Swapping side chains on an antibody that targets a HicB family antitoxin

The target is a type II toxin-antitoxin system HicB family antitoxin from Rossellomorea marisflavi, and the sequence used here may be only one domain of it. In bacteria, HicB antitoxins neutralise partner toxins called HicA.

Target sequence: MSSVIYKYYAVIEEEQEEDGSSAFIVSFPDLDNVFTDGDTLEEAVKHAWEVLVSMLWICEEDGTPFSPPSPVSTLKDRLKEGDSLVLIEVDTDKDGLE

The binder is an antibody Fv, a heavy variable domain paired with a light one. Its residues carry the prefix H: or L:, while target residues have no prefix. Numbering runs sequentially along each chain and does not follow an antibody scheme.

Starting antibody, VH then VL: VH: QVQLQQSGAELVRAGSSVKMSCKASGYTRSRDYNNWVKQRPGQGLEWIGYIYPRDGDTSYNEKFKGKTTLTVDRSSSTAYMQLRSLTSEDAAVYFCARDPSRFYIFPSITIASWGQGTTLTVSS VL: DIQMTQTTSSLSASLGDRVTISCRASQDKLVFVNWYQQKPDGTVKLLIYYRRSSESGVPSRFSGSGSGTDYSLTISNLEHEDIATYFCQQTRNLPPTFGGGTKLEIK

The two are predicted to dock like this:
């Protein structure tokens, strides 16, 4: 049984909703079609893990190519002030959709 | 859990326009995509497009470009769809729908929450 | 566009039966396949997403499956509330497209 481990950085941006509550918006610099969010930073990180493992498992299942992860050094210059950069690690064999 | 309340049934003359609304209540967010779906008997369900309330981004099914305009009022949590140049082909039930899922893998669209539908009748 | 075909437009079964509603795609190896239930009053509900995942609150007697170009929704132990029309949807590519629906009646 071979495990496939992927490590991608997520960018998490904090924003205010109309009612004054916080929202944490998640994007992946290397996967420009993958997004999520959370009501807290902790929740946003959990959702980032879930969407990443799901996306990559689907790509493996249907044969869709995807970009390899970028080194952190190339990503830091792309961050806006206040953004968080979080490394997300997933195992599609262990934690995929099926 | 989000609830979607659509505006009432419409009877409108061919050649004119109609604008229908969809108000979200309960848990509502600028980050939930608003979708619209058309249902005619015998043609099943057709996706019209979506609007993203956070930045106003839209995507339209090519079949409905030029026919439809999607807008949103974030402060009232209300999405709108305008249909123009109405013909008998536009007579249908129109659903608004939101994906309250917190993760998106574009261009995939999964619709968990549906409004009750707005029936449009077009008179000659 | 990816086409989704439900060749069975209506289907009758008895309470307690197990039924399978089929959907064929014009492309194979789809994961982005969802199933929706439309009750006679017109209300629509998501049952299954991403081929096999159950939406919250959906009874376990509903299940999805598929491989190749063939996808199905199975309803075990039919109940009267299962009277509805069932639609498959691909959402791999824009525009997402729906099957024509299968109307389930209970005799």
């Amino acid at each position: 049984m071979s495990s496939v481990i992927y490590k991608y950085y997520a960018v998490i941006e904090e924003e205010q909703e109309e009612d004054g509550s916080s929202a944490f918006i998640v994007s992946f610099p290397d996967l420009d079609n993958v997004f999520t969010d959370g009501d807290t930073l902790e929740e946003a990180v959990k959702h980032a893990w879930e969407v990443l493992v799901s996306m990559l498992w689907i790509c493996e299942e249907d044969g869709t190519p995807f970009s390899p992860p970028s080194p952190v050094s190339t990503l830091k210059d792309r961050l806006k002030e206040g953004d968080s950069l979080v490394l997300i690690e997933v195992d599609t064999d262990k934690d995929g959709l099926e | 859990q989000v609830q979607l309340q659509q505006s009432g049934a419409e009877l409108v003359r061919a050649g004119s326009s109609v604008k229908m609304s969809c108000k979200a209540s309960g848990y509502t967010r600028s980050r939930d995509y608003n979708n619209w779906v058309k249902q005619r008997p015998g043609q099943g369900l057709e996706w019209i497009g979506y609007i993203y309330p956070r930045d106003g981004d839209t995507s339209y099914n090519e079949k409905f470009k030029g026919k439809t305009t999607l807008t949103v009022d974030r402060s009232s949590s209300t999405a709108y769809m305008q249909l123009r140049s109405l013909t008998s082909e536009d007579a249908a039930v129109y659903f608004c729908a939101r994906d309250p899922s917190r993760f998106y893998i574009f261009p995939s669209i999964t619709i968990a929450s549906w409004g009750q539908g707005t029936t449009l009748t077009v008179s000659s | 566009d990816i086409q989704m075909t439900q060749t069975t437009s209506s289907l009758s079964a008895s309470l307690g039966d197990r039924v399978t509603i089929s959907c064929r795609a014009s492309q194979d190896k789809l994961v982005f396949v969802n199933w929706y239930q439309q009750k006679p009053d017109g209300t629509v509900k998501l049952l299954i997403y991403y081929r096999r995942s159950s939406e919250s609150g959906v009874p376990s007697r509903f299940s999805g499956s598929g491989s190749g170009t063939d996808y199905s929704l199975t309803i075990s132990n039919l109940e009267h509330e299962d009277i509805a029309t069932y639609f498959c949807q691909q959402t791999r590519n824009l525009p997402p497209t729906f099957g024509g629906g299968t109307k389930l009646e209970i005799k």

No binding was measured here: the structures and the effects of every swap are computed by a structure prediction model.

The site has two characters. Strands and loops supply acidic residues, among them Glu15, Glu17, Glu18, Asp37 and Asp39, with Ala23, Ile25 and Phe35 nearby. A helical stretch adds Val51, Ser54, Met55, Trp57 and Ile58, a largely greasy surface, with Glu61 and Asp62 close by. In the starting model the heavy chain covers the strands and part of the helix, and the light chain sits on the helix. Each variant below is made on the incumbent, the best design so far, and compared with it.

Q: What happens when H:Arg29 to Trp, in CDR-H1, is combined with L:Arg52 to Tyr, in CDR-L2?

A: The pair is computed to be strongly unfavorable, so the incumbent stays. H:Arg29 made only a glancing contact with Glu17, while L:Arg52 lay against Glu98 and formed a salt bridge with it. The model does not place either new side chain reliably, so their contacts can't be read. Both swaps trade a positive charge for an aromatic ring beside an acidic target, which may be part of the problem, but the two can't be separated.

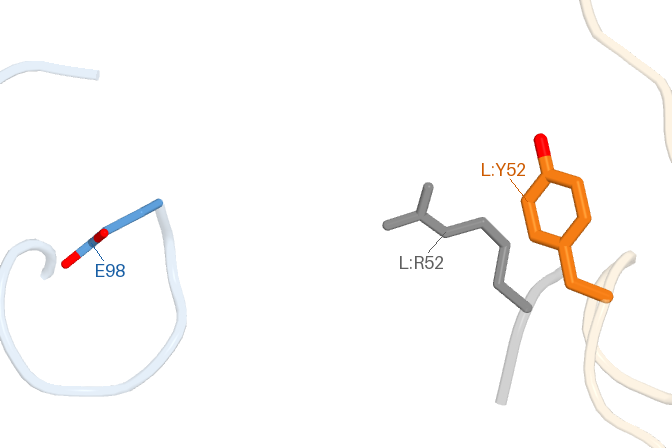
L:Arg52 to Tyr, with the old side chain in gray, the new one in orange and the target's Glu98 in blue. Here and below, any dashes link polar atoms that lie close in one sampled model; a bond that most other predictions lack is treated as absent in the text.

Q: In CDR-L2, how do L:Arg51 to Asn and L:Arg52 to Lys fare together?

A: Predicted affinity decreases, and neither swap is kept. L:Arg51 had a salt bridge with Glu61, and L:Arg52 had one with Glu98. Neither replacement is positioned with confidence. Lysine keeps its positive charge and asparagine does not, so the lost charge at 51 is a plausible contributor, though this pair cannot prove it.

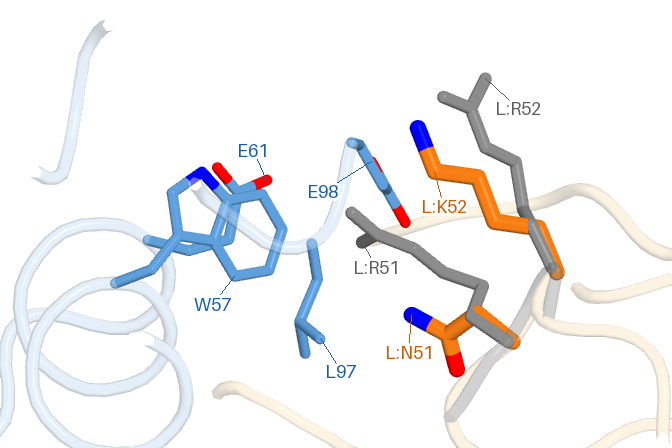
L:Arg51 to Asn and L:Arg52 to Lys, laid onto the earlier design's pose, with the target's Trp57, Glu61, Leu97 and Glu98.

Q: H:Tyr104 sits in CDR-H3, where its backbone pairs with the backbone of Phe35. What does H:Tyr104 to Lys do?

A: This swap is computed to be favorable, and H:Lys104 joins the incumbent. The backbone hydrogen bond to Phe35 survives, and the lysine side chain now also rests on Phe35. No salt bridge appears, but a positive charge probably suits the acidic surroundings better than a neutral phenol.

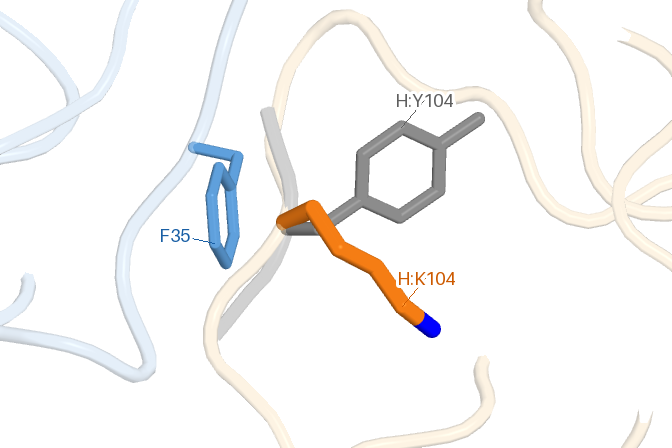
H:Tyr104 to Lys, beside the target's Phe35.

Q: Two places along the same loop, can H:Phe106 to Leu hold its spot?

A: A predicted loss follows, and phenylalanine remains. The listed contacts at 106 are identical before and after: backbone hydrogen bonds with Asn33, plus side-chain packing on Asn33 and Phe35. They therefore don't explain the result. Leucine is smaller and lacks an aromatic ring, so it may simply fill this space less well.

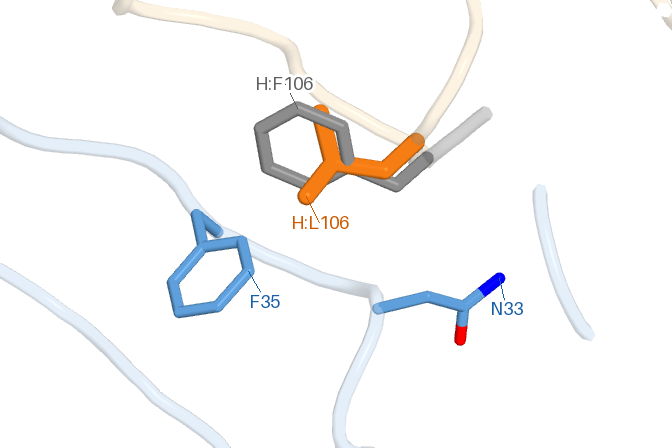
H:Phe106 to Leu, with the target's Asn33 and Phe35.

Q: H:Arg31, in CDR-H1, reaches into the acidic strands. What if it becomes asparagine, H:Arg31 to Asn?

A: Predicted affinity is much lower, and the arginine stays. It had formed salt bridges with Glu17, Asp37 and Asp39 while packing on Glu17, Ala23 and Asp37. Asparagine keeps just a hydrogen bond to Asp37. The likely reason is charge: a neutral side chain can't offset that cluster of acids, and H:Asp32 now sits uncomfortably close to Asp37.

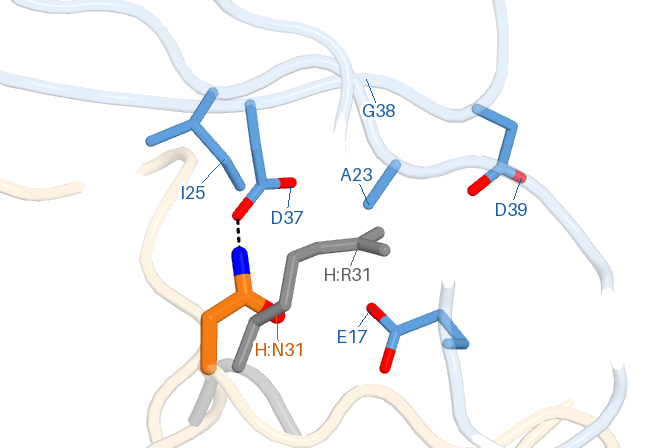
H:Arg31 to Asn, with the target's Glu17, Ala23, Ile25, Asp37, Gly38 and Asp39.

Q: How does a double variant perform with H:Arg29 to His in CDR-H1 and H:Ser101 to Lys in CDR-H3?

A: It is predicted to be strongly deleterious, and both positions revert. In this incumbent H:Arg29 forms a salt bridge with Asp39, and the histidine finds no lasting partner. H:Ser101 had a hydrogen bond to Asp37, whereas the lysine lies against Phe35 and Thr36. Losing the arginine's charge contact may matter, but the swaps came together and neither can be blamed alone.

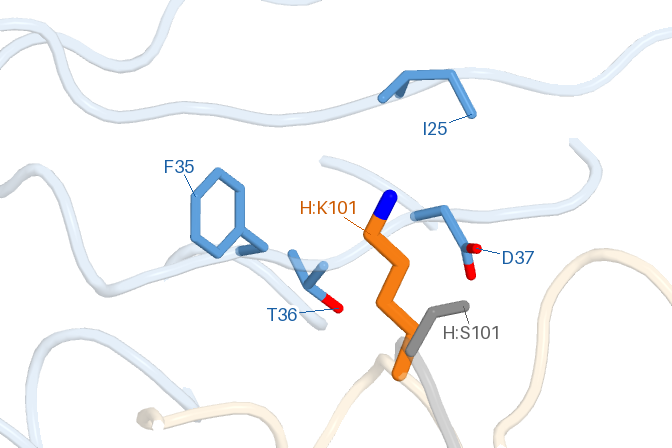
H:Ser101 to Lys, with the target's Ile25, Phe35, Thr36 and Asp37.

Q: Would a greasy side chain serve next to Phe35, through H:Lys104 to Ile?

A: The model expects a large drop in affinity, so lysine is retained. At 104 itself little seems to change, since isoleucine keeps both the backbone hydrogen bond and the packing on Phe35. Those contacts don't account for the drop. The missing positive charge is the plainest candidate, in keeping with the gain seen when lysine replaced tyrosine.

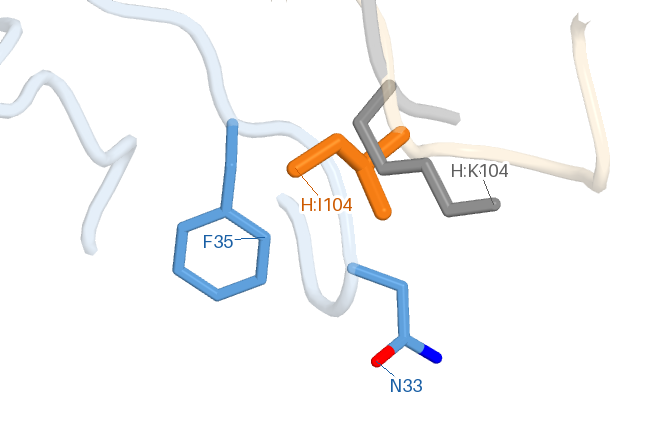
H:Lys104 to Ile, with the target's Asn33 and Phe35.

Q: On the light chain, L:Phe32 of CDR-L1 lies against Ile58. What does L:Phe32 to Leu bring?

A: A large predicted loss, and the swap is dropped. Leucine still touches Ile58, but the antibody settles into a shifted pose. H:Phe106 gives up its packing on Asn33 and Phe35 and moves onto Ile58. Leucine is greasy too, so the loss of the aromatic ring may be what counts.

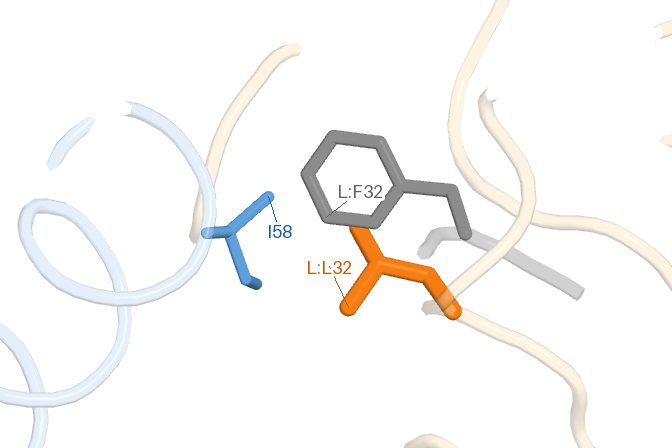
L:Phe32 to Leu, against the target's Ile58.

Q: H:Arg54, in CDR-H2, forms a salt bridge with Glu15 and packs on Ile25. How does reversing its charge, H:Arg54 to Glu, turn out?

A: It is computed to be very unfavorable, and the incumbent is unchanged. Glutamate now sits near Glu15, like charge facing like. H:Arg31 is drawn toward Glu15 as well, giving up its salt bridge with Asp39 and its packing on Ala23 and Asp37. Repulsion between the two acids is the simplest inference.

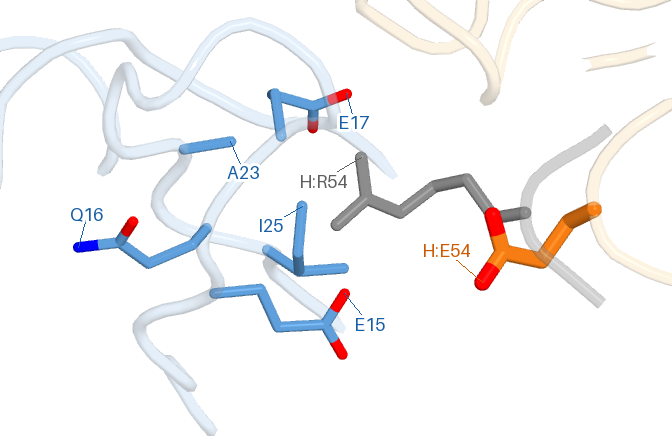
H:Arg54 to Glu, with the target's Glu15, Gln16, Glu17, Ala23 and Ile25.

Q: L:Val31, in CDR-L1, rests on Trp57, Ile58 and Glu61. Can a polar side chain replace it, as in L:Val31 to Asn?

A: Predicted affinity decreases, so valine keeps its place. The asparagine loses the packing on Trp57 and Ile58 and is left with faint contact at Glu61 and Asp62. A polar amide is probably a poor match for that greasy patch, even though L:Arg52 picks up a salt bridge with Glu61 in this model.

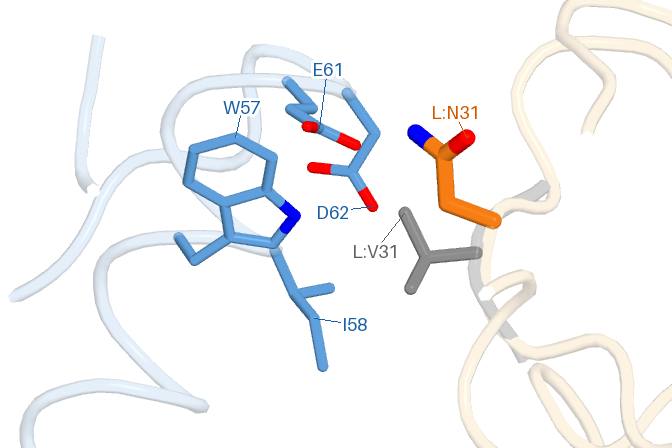
L:Val31 to Asn, with the target's Trp57, Ile58, Glu61 and Asp62.

Q: Returning to CDR-L1, what does a branched aliphatic side chain do in L:Phe32 to Val?

A: The swap is predicted to be strongly deleterious and goes no further. Valine touches both Trp57 and Ile58, yet the pose shifts, and H:Arg31 lets go of Asp39, Ala23 and Asp37. As with leucine here, a greasy side chain without an aromatic ring does not seem to be enough.

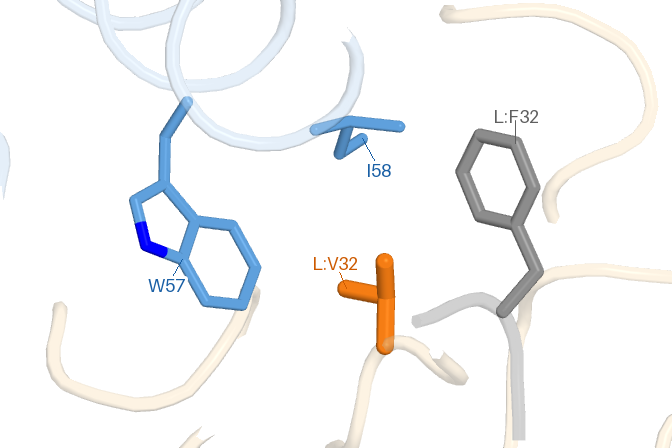
L:Phe32 to Val, with the target's Trp57 and Ile58.

Q: H:Ile105, in CDR-H3, is set against Val51, Ser54 and Met55 on the helix. Does H:Ile105 to Met suit the same surface?

A: Predicted affinity falls sharply, and isoleucine remains. Methionine reaches the same three residues, so the direct contacts offer no explanation. Nearby, H:Phe103 loses its packing on Val51. Perhaps the longer, more flexible side chain fits less neatly than compact isoleucine.

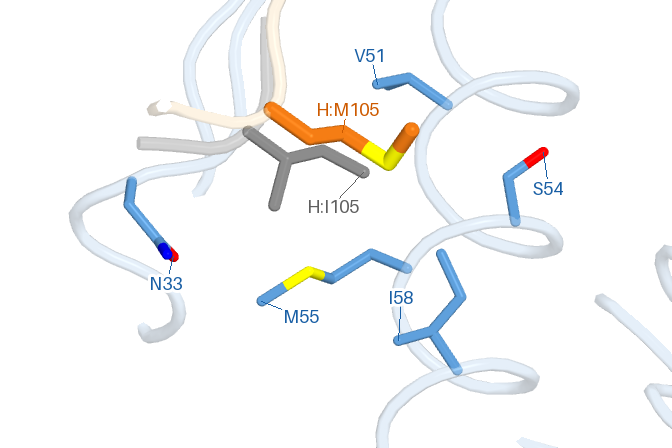
H:Ile105 to Met, with the target's Asn33, Val51, Ser54, Met55 and Ile58.

Q: What is the effect of H:Ser101 to Leu, in CDR-H3, made together with L:Phe32 to Tyr, in CDR-L1?

A: A predicted gain, and both swaps are carried forward. H:Ser101 had offered a hydrogen bond to Asp37; H:Leu101 instead packs on Ile25, Phe35, Thr36 and Asp37. L:Tyr32 keeps the contact with Ile58 and also keeps an aromatic ring. The broader greasy contact at 101 is a reasonable explanation, but the variant doesn't show how much each swap contributes.

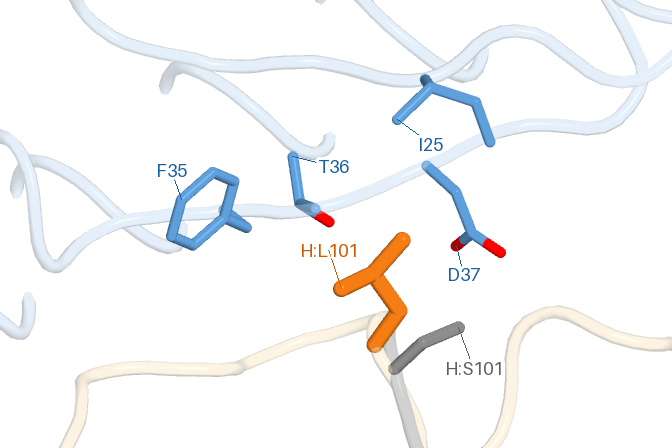
H:Ser101 to Leu, with the target's Ile25, Phe35, Thr36 and Asp37.

Q: L:Tyr50, in CDR-L2, touches Ser54 and Ile58. What follows from L:Tyr50 to Leu?

A: The variant is predicted to be beneficial and becomes the incumbent. Leucine drops the contact with Ser54 but holds on to Ile58. Elsewhere, H:Phe103 now packs on Val51 and Ser54, and H:Ile105 gains Val34 while losing Ser54. An aliphatic side chain is likely a good partner for Ile58.

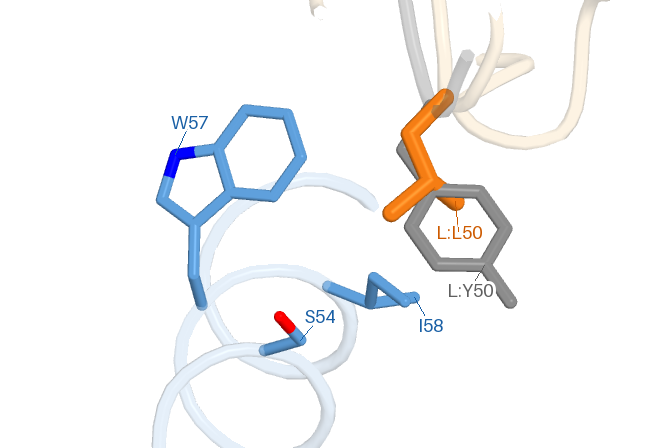
L:Tyr50 to Leu, with the target's Ser54, Trp57 and Ile58.

Q: How does a negative charge in CDR-H3 behave, with H:Lys104 to Glu?

A: It is computed to be highly unfavorable, and lysine stays. The side chain still rests on Phe35, but the backbone hydrogen bond moves from Phe35 to Asn33 and the whole pose shifts. H:Arg31 also loses its hydrogen bond to the backbone of Gly38. Adding an acid to a binder that faces so many acids is the probable cause.

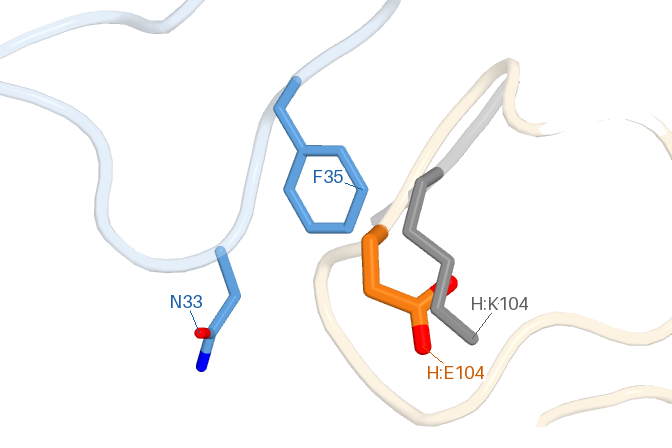
H:Lys104 to Glu, with the target's Asn33 and Phe35.

Q: Can two milder changes coexist, H:Arg54 to Lys in CDR-H2 and H:Lys104 to Gln in CDR-H3?

A: Predicted affinity is far lower, and both are discarded. H:Lys54 keeps the salt bridge with Glu15 but not the packing on Ile25. H:Gln104 keeps its backbone hydrogen bond with Phe35 but not the side-chain packing there. Glutamine also removes a positive charge, which may hurt, although the pair leaves each share unknown.

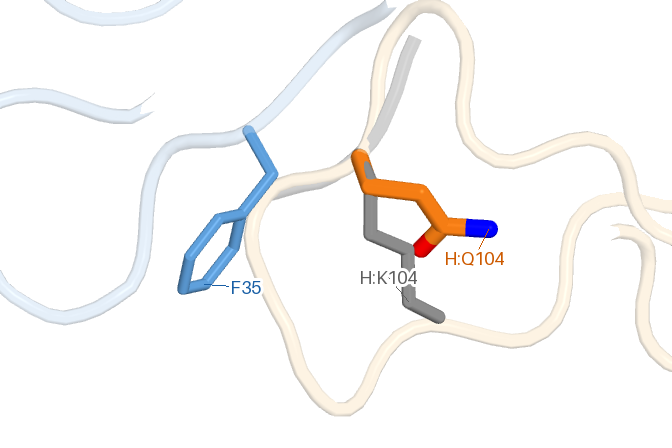
H:Lys104 to Gln, beside the target's Phe35.

Q: What if H:Phe106 to Trp, in CDR-H3, is paired with L:Leu50 to Tyr, which restores the original CDR-L2 residue?

A: The pair brings a predicted loss, and the incumbent holds. Both positions keep their listed contacts, 106 with Asn33 and Phe35, and 50 with Ile58. H:Phe103, however, loses Val51 and Ser54. Tyrosine at 50 had already been predicted to be worse than leucine in this same background, so it may account for some of the loss; tryptophan's own effect stays unknown.

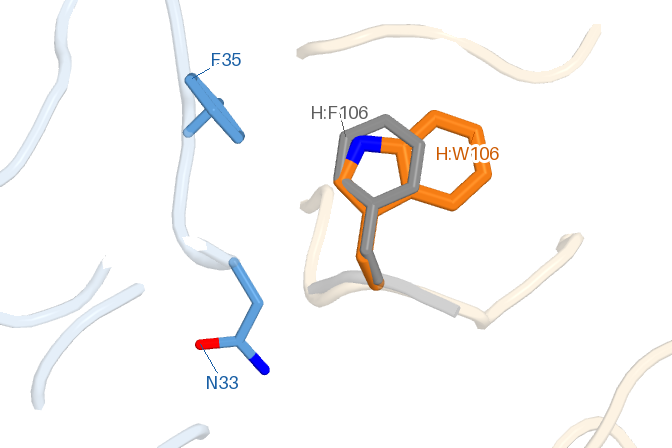
H:Phe106 to Trp, with the target's Asn33 and Phe35.

Q: H:Arg54 to Glu was tried on an earlier incumbent. How does it behave on this one?

A: Here too it is predicted to be strongly deleterious, and arginine is kept. H:Arg54 had its salt bridge with Glu15 and its packing on Ile25, while the glutamate makes no lasting contact. H:Arg31 turns to Glu15 and loses its salt bridge with Asp37. The wrong charge next to an acidic strand is again the likely reason.

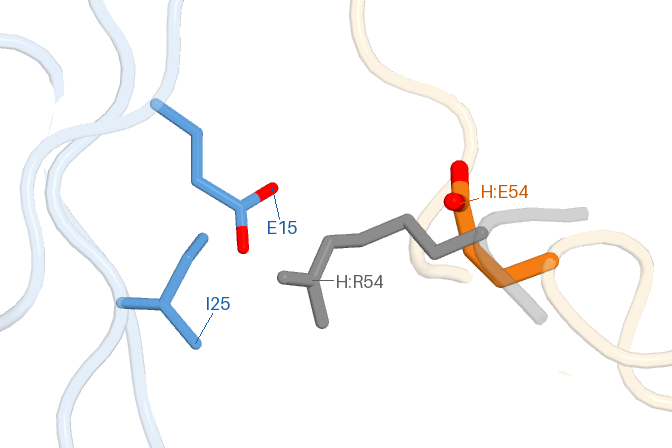
H:Arg54 to Glu, with the target's Glu15 and Ile25.

The overall best is therefore the incumbent that carries H:Tyr104 to Lys, H:Ser101 to Leu, L:Phe32 to Tyr and L:Tyr50 to Leu. Its predicted affinity is much higher than that of the starting antibody, and its interface is modelled with confidence.

Final antibody, VH then VL: VH: QVQLQQSGAELVRAGSSVKMSCKASGYTRSRDYNNWVKQRPGQGLEWIGYIYPRDGDTSYNEKFKGKTTLTVDRSSSTAYMQLRSLTSEDAAVYFCARDPLRFKIFPSITIASWGQGTTLTVSS VL: DIQMTQTTSSLSASLGDRVTISCRASQDKLVYVNWYQQKPDGTVKLLIYLRRSSESGVPSRFSGSGSGTDYSLTISNLEHEDIATYFCQQTRNLPPTFGGGTKLEIK

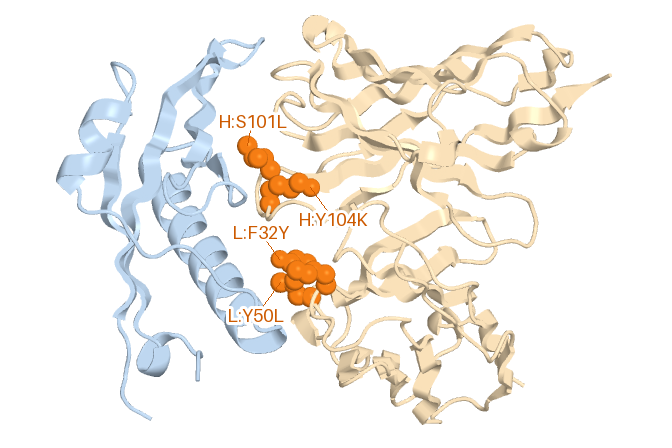
The whole final complex, with the target in pale blue, the binder in pale orange and the side chains that differ from the start as orange spheres.

So what does this target want from a binder? The predictions favor positive charge over the acidic strands. H:Arg31 and H:Arg54 carry most of that work, engaging Glu17, Asp37 and Asp39 in one case and Glu15 in the other. Neutral asparagine at 31 and glutamate at 54 are both predicted to be costly. Lysine at 54 was seen only alongside another swap, so its own effect is open. At H:104 lysine is favored over tyrosine, isoleucine and glutamate, and probably over glutamine, which was also tested only in a pair.

On the greasy side, H:106 favors phenylalanine over leucine, with tryptophan unresolved, and H:105 favors isoleucine over methionine. At H:101 leucine appears in the best design, but its benefit can't be separated from that of L:Tyr32. On the light chain, 31 favors a small greasy residue over a polar one, 32 an aromatic ring over leucine or valine, and 50 leucine over tyrosine. L:Arg51, facing Glu61, looks worth keeping, though only a paired variant tested it.

What to avoid is clearest for charge: acidic side chains near Glu15 or Phe35, and the loss of the arginine that meets Asp37. A subtler caution is that a swap can keep every direct contact and still be predicted to weaken binding, so a contact list alone is not a safe guide.